# Minibinder variants against 6-carboxy-5,6,7,8-tetrahydropterin synthase

The target is 6-carboxy-5,6,7,8-tetrahydropterin synthase from Pseudomonadota.

Target sequence: MIYELSKEFRFDAAHTLHRTVDVEPSLRIHGHSYRAEVVLRGQPDTSTGMLMDLSLFERSLEEARNGLDHRFLDEINDLGPATMENLAAWIWRRVKPICPNLWRVTVRRDSDAGACSVFEREAA

Starting binder: SEELLQIIKRIFRRALRRLGIDPDKVNVEYTPEPDEHGNMYVIFMFRDPKGKRWVITVARMPDGKTFKVSIINRAFYIKNN

Predicted structure:
Amino acid sequence: MIYELSKEFRFDAAHTLHRTVDVEPSLRIHGHSYRAEVVLRGQPDTSTGMLMDLSLFERSLEEARNGLDHRFLDEINDLGPATMENLAAWIWRRVKPICPNLWRVTVRRDSDAGACSVFEREAA
Amino acid sequence: SEELLQIIKRIFRRALRRLGIDPDKVNVEYTPEPDEHGNMYVIFMFRDPKGKRWVITVARMPDGKTFKVSIINRAFYIKNN
């Protein structure tokens, strides 16, 4: 039997659009509300019955959220371009050291239907 | 609604003054967003006169009279009076 434990958080952030094209008049500042879903996967510890200590999981997500929320994403040096792919990878790198059974991170913007997920690789 | 947006803009200007930012010295872009109940809140984005960039969210609370102003690492409340 394999278990998943998931939590979601929201953050509001902005970025400056940087394009390699074009003739368009101006760089624009864009604000978005984002949702991040973080999924742990595995077997509960037989001694505690928990997949992960819930307080530790919650703190890892709060720390990740605090690094993104109400910020300009282009000012976050290790993020790269403010894409959903880079946001998902950035959250992964913040959560994985605290929650080693991290399985998936999904980022979506409230303003569109798109989402990006990053998954753990199976060991060979 | 347009009326709520104008109230939120007034609340935002008061929030800037509380933060020590002259609202007449900034150029502000904003994005209205629905909240979890279908109400509107607004994300404001601007650069202050010292060059720092800000993201500020203003949302109406359920009492219809109090507005939550959220910024990096904190929030505070302003009554619409």

All structures and binding outcomes here are computer predictions, and none has been measured.

## Variant 1: T31N and N73S

With T31N and N73S, the binder is predicted to bind much more weakly than the starting design, which remains the parent. Binder Thr31, on strand 1, only grazes target Gly31, and the loop residue Asn73 brushes target Asn66 and Arg71. The variant cannot be placed reliably on the target, and these faint contacts do not explain so large a loss.

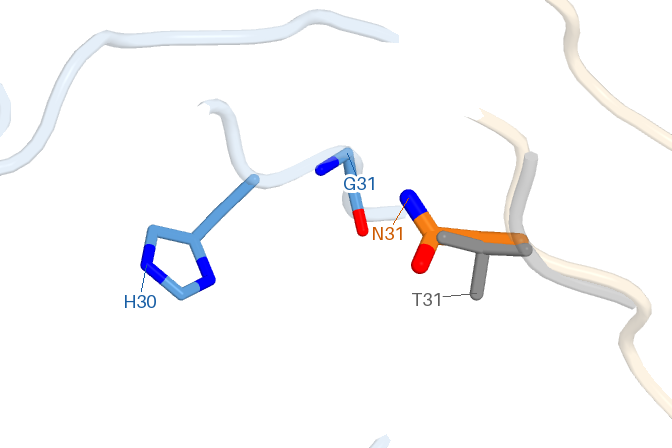
T31N laid onto the parent's pose near target His30 and Gly31, with the old side chain gray, the new one orange and target residues blue. These views use one predicted model apiece and draw its polar contacts as dashes; the text counts only contacts that most of the models share.

## Variant 2: T57S

T57S leaves predicted binding about the same. On binder strand 3, Thr57 hydrogen-bonds to target Asp12 and His70 and rests against His70. Serine keeps both bonds, although binder positions 57 and 70 lose their packing on that histidine. The hydroxyl therefore seems to matter more than the methyl. The parent keeps Thr57.

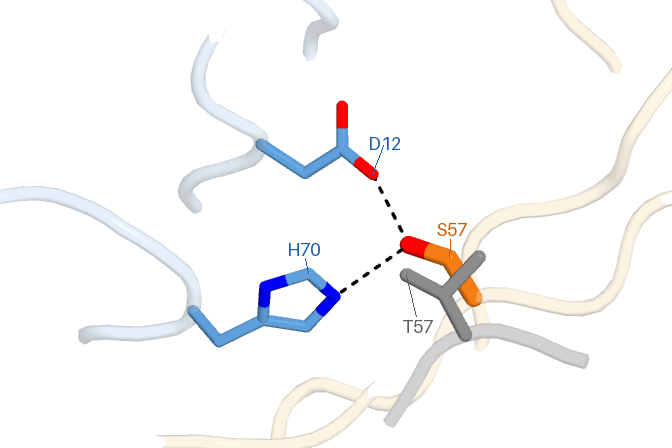
T57S beside target Asp12 and His70.

## Variant 3: E29N and R53Y

The variant carrying E29N and R53Y is predicted to bind more tightly and becomes the parent. Where binder Glu29 hardly reaches target Ile29, Asn29 hydrogen-bonds to its backbone. On strand 3, replacing Arg53 gives up a hydrogen bond to target Thr16 and salt bridges with Asp74 and Glu75, while Tyr53 lies against target Ile29 and Phe72. Either the new bond or the aromatic packing could account for the gain.

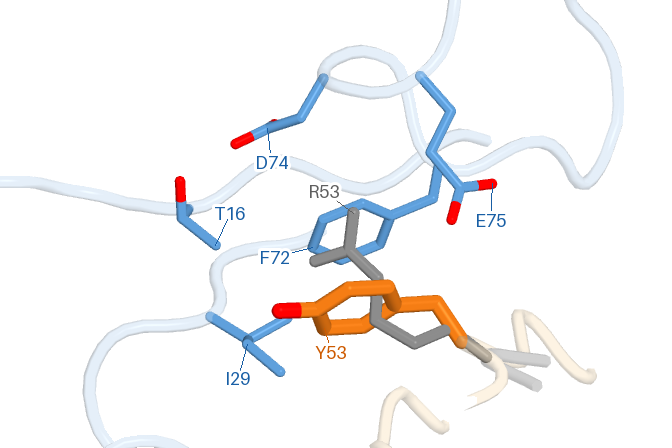
R53Y among target Thr16, Ile29, Phe72, Asp74 and Glu75.

## Variant 4: I71L and I72W

Adding I71L and I72W gives tighter predicted binding, and both are carried forward. Binder position 71, on strand 4, only skims target His70 with either side chain. In the adjoining loop, Trp72 retains isoleucine's packing against target Arg71 and adds a hydrogen bond to the backbone of target Asn66. That bond is the visible difference, but the two replacements are not separated here.

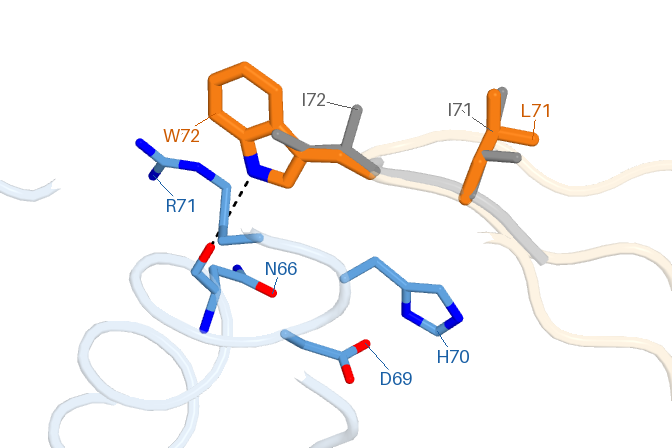
I72W and I71L near target Asn66, Asp69, His70 and Arg71.

## Variant 5: Y41F and Y53Q

Together, Y41F and Y53Q weaken predicted binding, so neither is kept. Binder Tyr41, on strand 2, hydrogen-bonds to target Arg10, Asp12 and Ser33; phenylalanine lacks the hydroxyl and merely packs against Asp12. Binder Gln53 stays on target Phe72 but trades Ile29 for Glu75, and binder Asn29 loses its bonds to the target backbone. Leaving the polar patch around Asp12 without this partner plausibly contributes.

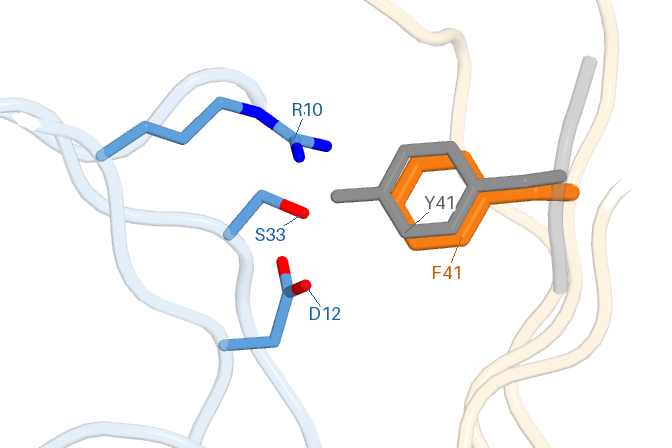
Y41F facing target Arg10, Asp12 and Ser33.

## Variant 6: D35N and M45H

With D35N and M45H, the design is predicted to bind more weakly, and the parent stands. Binder Met45, on strand 2, covers target Ala14, Ile29, His30 and Gly31. Histidine keeps most of that packing and bonds to the Gly31 backbone. On strand 1, Asn35 loses aspartate's slight touch on target Arg10, while binder Asn29 and Pro34 lose hydrogen bonds to the target. Either replacement could be responsible.

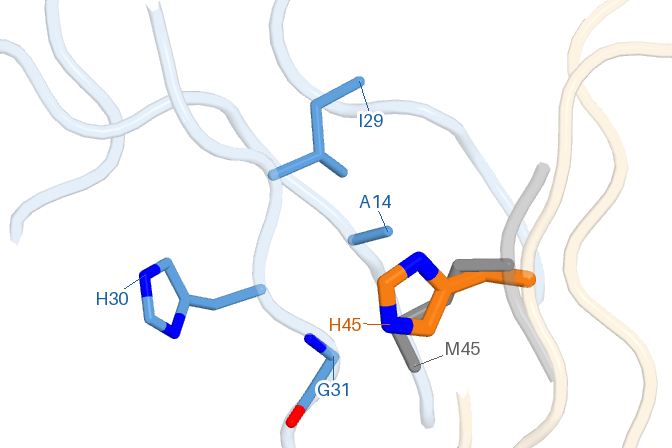
M45H against target Ala14, Ile29, His30 and Gly31.

## Variant 7: S70Q

S70Q makes little difference to predicted binding and is not adopted. Serine and glutamine at this binder position both pack against target His70 and make a backbone hydrogen bond to it. A bond through the main chain needs no particular side chain, which may explain the tolerance.

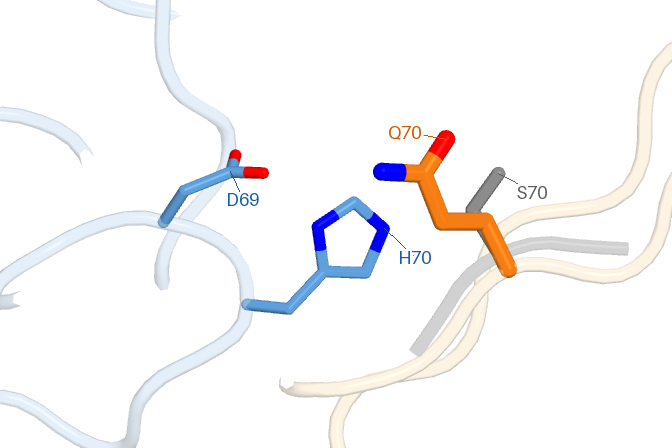
S70Q beside target Asp69 and His70.

## Variant 8: T31Y and V55Q

The T31Y and V55Q variant is predicted to bind more weakly and is set aside. Binder Tyr31 gains packing on target Gly31. On strand 3, Val55 sits against target His70 and Phe72, whereas Gln55 leaves Phe72 and bonds to the backbone of target Asp12. A polar amide may suit this aromatic surface poorly. New salt bridges from binder Glu33 and Arg47 do not appear to compensate.

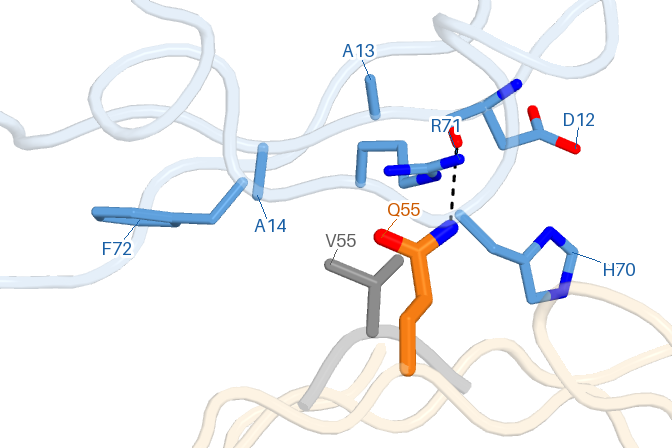
V55Q with target Asp12, Ala14, His70 and Phe72.

## Variant 9: I43G and Y53W

Combining I43G with Y53W makes predicted binding far weaker, and no dependable pose emerges. In the parent, which is retained, Ile43 on strand 2 packs against target Asp12, His32 and Ser33, and Tyr53 against target Ile29 and Phe72. Glycine removes a central side chain and may destabilize the strand, while tryptophan may be too bulky. Their effects cannot be told apart.

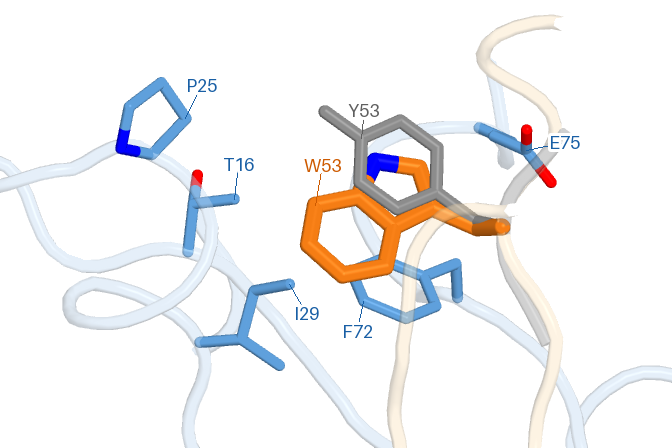
Y53W laid onto the parent's pose near target Thr16, Ile29, Phe72 and Glu75.

## Variant 10: D35N

With D35N alone, the binder is predicted to bind more weakly, so Asp35 stays. Its glancing contact with target Arg10 disappears, along with the backbone bond from binder Pro34 to that arginine and the contacts of binder Tyr41 with target Asp12. The negative charge may help hold this edge near Arg10. The loss in variant 6 thus need not come from M45H.

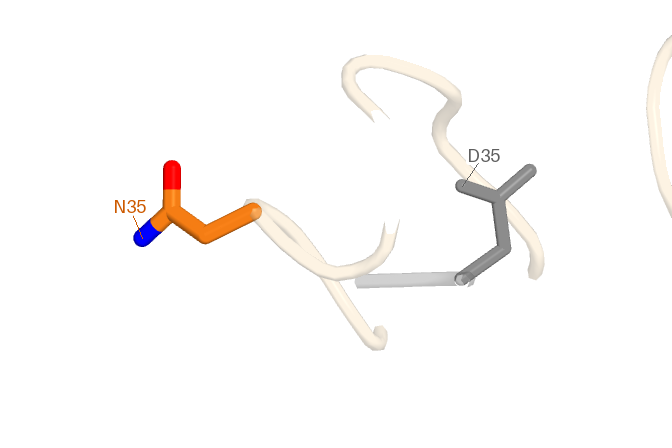
D35N, with the old binder laid onto the new pose and no target residue close enough to draw.

## Variant 11: M45F and Y53R

M45F with Y53R is predicted to bind about as tightly as the parent, which is unchanged. Binder Phe45 covers the same surface as methionine and also reaches target Phe72. Binder Arg53 exchanges packing on target Ile29 for a salt bridge with Glu75, and binder Asn29 loses its bond to the Ile29 backbone. Gains and losses may cancel.

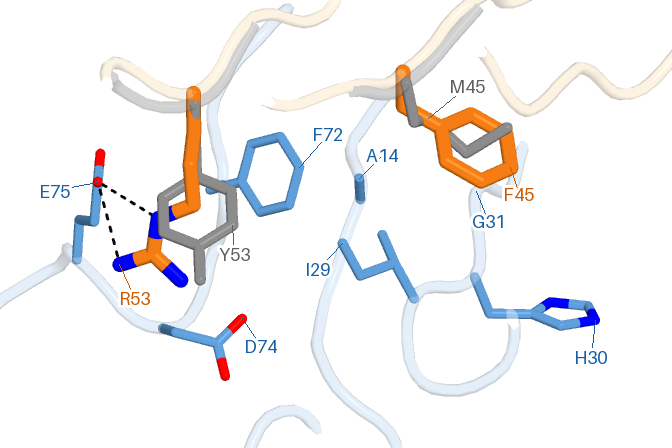
M45F and Y53R with target Ala14, Ile29, Phe72 and Glu75.

## Variant 12: V55Q and W72K

Pairing V55Q with W72K yields weaker predicted binding, and both are dropped. Binder Gln55 again leaves target Phe72 and bonds to the Asp12 backbone. Binder Lys72 bonds to the backbone of target Asn66 and Asp69, with packing shifted from Arg71 to His70. Both glutamine variants fare worse despite new hydrogen bonds, which casts suspicion on V55Q without isolating it.

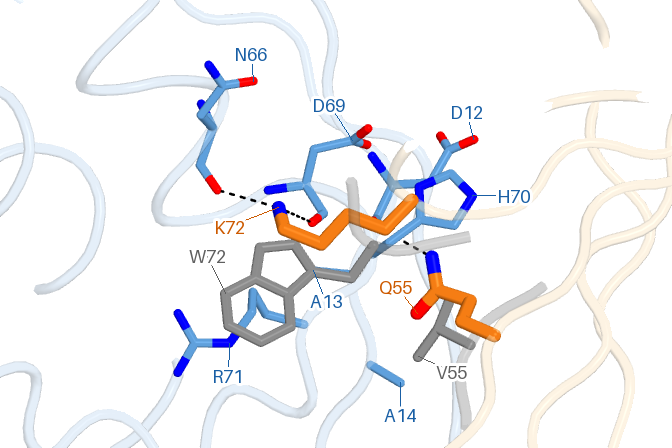
V55Q and W72K with target Asp12, Asn66, Asp69, His70 and Arg71.

## Variant 13: Y41K and Y53R

With Y41K and Y53R, the design is predicted to bind more tightly and takes over as parent. Binder Lys41 keeps a hydrogen bond to target Ser33 and forms a salt bridge with Asp12, though it lies near the like charge of Arg10. Binder Arg53 packs against target Phe72 and pairs with Glu75. Since Y53R brings no net gain alongside M45F, lysine is the likelier contributor, but it is not tested alone.

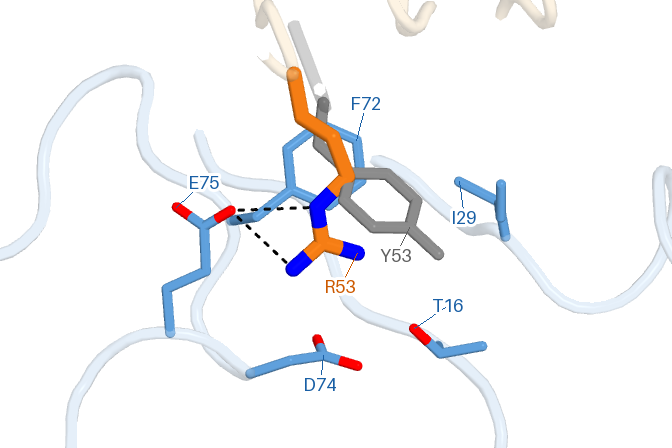
Y53R among target Thr16, Ile29, Phe72, Asp74 and Glu75.

## Variant 14: W72I

W72I tightens predicted binding and is carried forward. Binder Ile72 still packs against target Arg71 but cannot make tryptophan's bond to the Asn66 backbone. The contacts do not explain the gain; perhaps the smaller side chain fits more easily. This hints that Leu71 helps in variant 4, although the surrounding sequence differs.

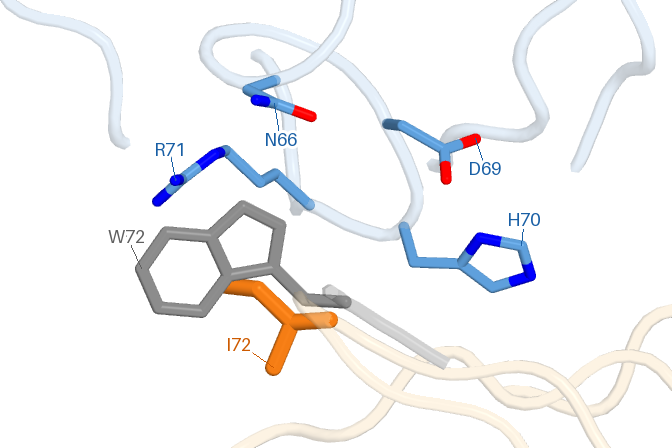
W72I near target Asn66, Asp69, His70 and Arg71.

## Variant 15: R53M and S70L

After R53M and S70L, predicted binding is essentially level, and the parent is kept. Binder Met53 forfeits the salt bridges with target Asp74 and Glu75 but packs against Ile29 and Phe72. Binder Leu70 preserves the backbone bond to target His70 and adds packing there, while binder Val55 loses contact with target Arg71 and Phe72. Nonpolar contact may be offsetting the lost charge pairs.

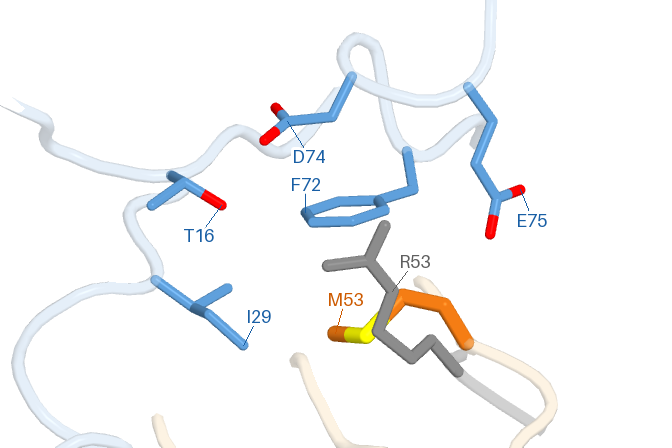
R53M among target Thr16, Ile29, Phe72, Asp74 and Glu75.

## Variant 16: V55L and L71D

The variant with V55L and L71D is predicted to bind far more weakly and is discarded. Binder Leu55 keeps target His70 and Phe72, loses Arg71 and extends to Ala13 and Ala14. Binder Asp71, like leucine, scarcely meets target His70. These contacts do not account for the size of the loss; crowding at position 55 or a charge that unsettles strand 4 are both possible.

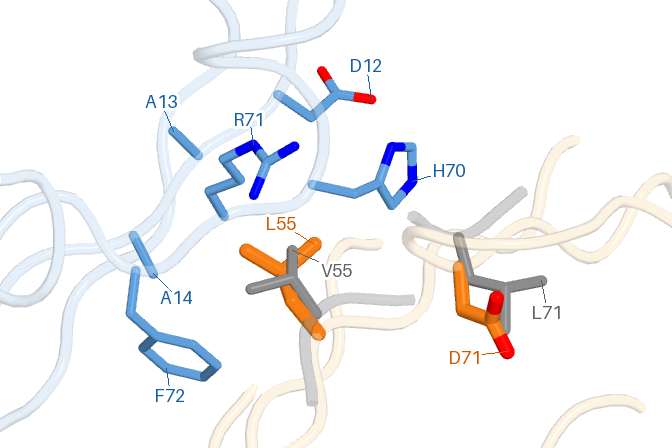
V55L and L71D with target Ala13, Ala14, His70, Arg71 and Phe72.

## Variant 17: V55S

V55S by itself leads to much weaker predicted binding, so valine stays. Binder Val55 packs against target His70, Arg71 and Phe72, whereas serine reaches only His70, and binder Thr57 also loses its packing there. As with glutamine, a polar side chain seems a poor substitute for valine's compact nonpolar surface.

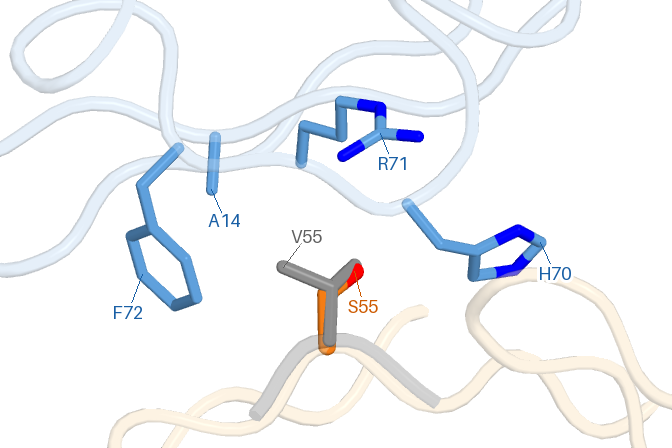
V55S beside target Ala14, His70, Arg71 and Phe72.

## Final design

The best design is variant 14, which differs from the start by E29N, Y41K and I71L. It is predicted to bind far more tightly than the start, with a confidently modelled interface.

Final sequence: SEELLQIIKRIFRRALRRLGIDPDKVNVNYTPEPDEHGNMKVIFMFRDPKGKRWVITVARMPDGKTFKVSLINRAFYIKNN

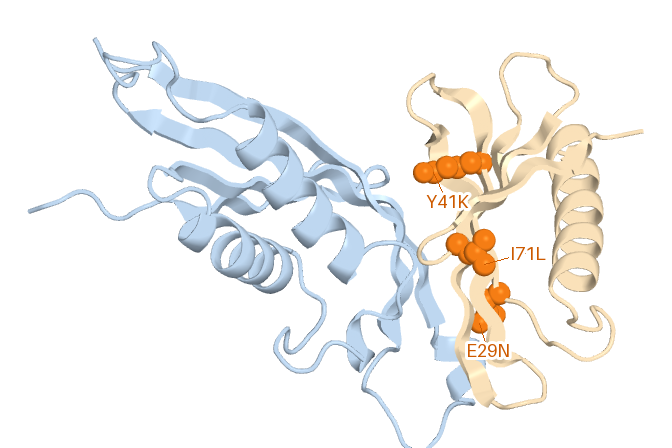
The final complex, with the target pale blue, the binder pale orange and side chains that differ from the start as orange spheres.

## What this target wants from a binder

The predictions favor a binder sheet with a nonpolar center: Val55 against target His70, Arg71 and Phe72, Ile43 against target Asp12, Gly31 and His32, and Met45 over target Ala14 and Ile29 to Gly31. Target Asp12 is best served by polar partners, with lysine at binder position 41 and a hydroxyl at 57.

Toward the binder's edges, they favor aspartate over asparagine at 35 and isoleucine over tryptophan at 72. Asn29 and Leu71 accompany gains, though neither is isolated. Position 53 accommodates arginine, tyrosine or methionine, each touching target Phe72, and position 70 tolerates varied side chains while keeping its backbone bond.

The clearest thing to avoid is a small polar residue at binder position 55, and glutamine there is also suspect. Gly43, Asp71, Phe41 and the Asn31 and Ser73 pair call for caution, although each appears only in a double replacement. Extra hydrogen bonds do not reliably tighten predicted binding, particularly when they come at the cost of central packing.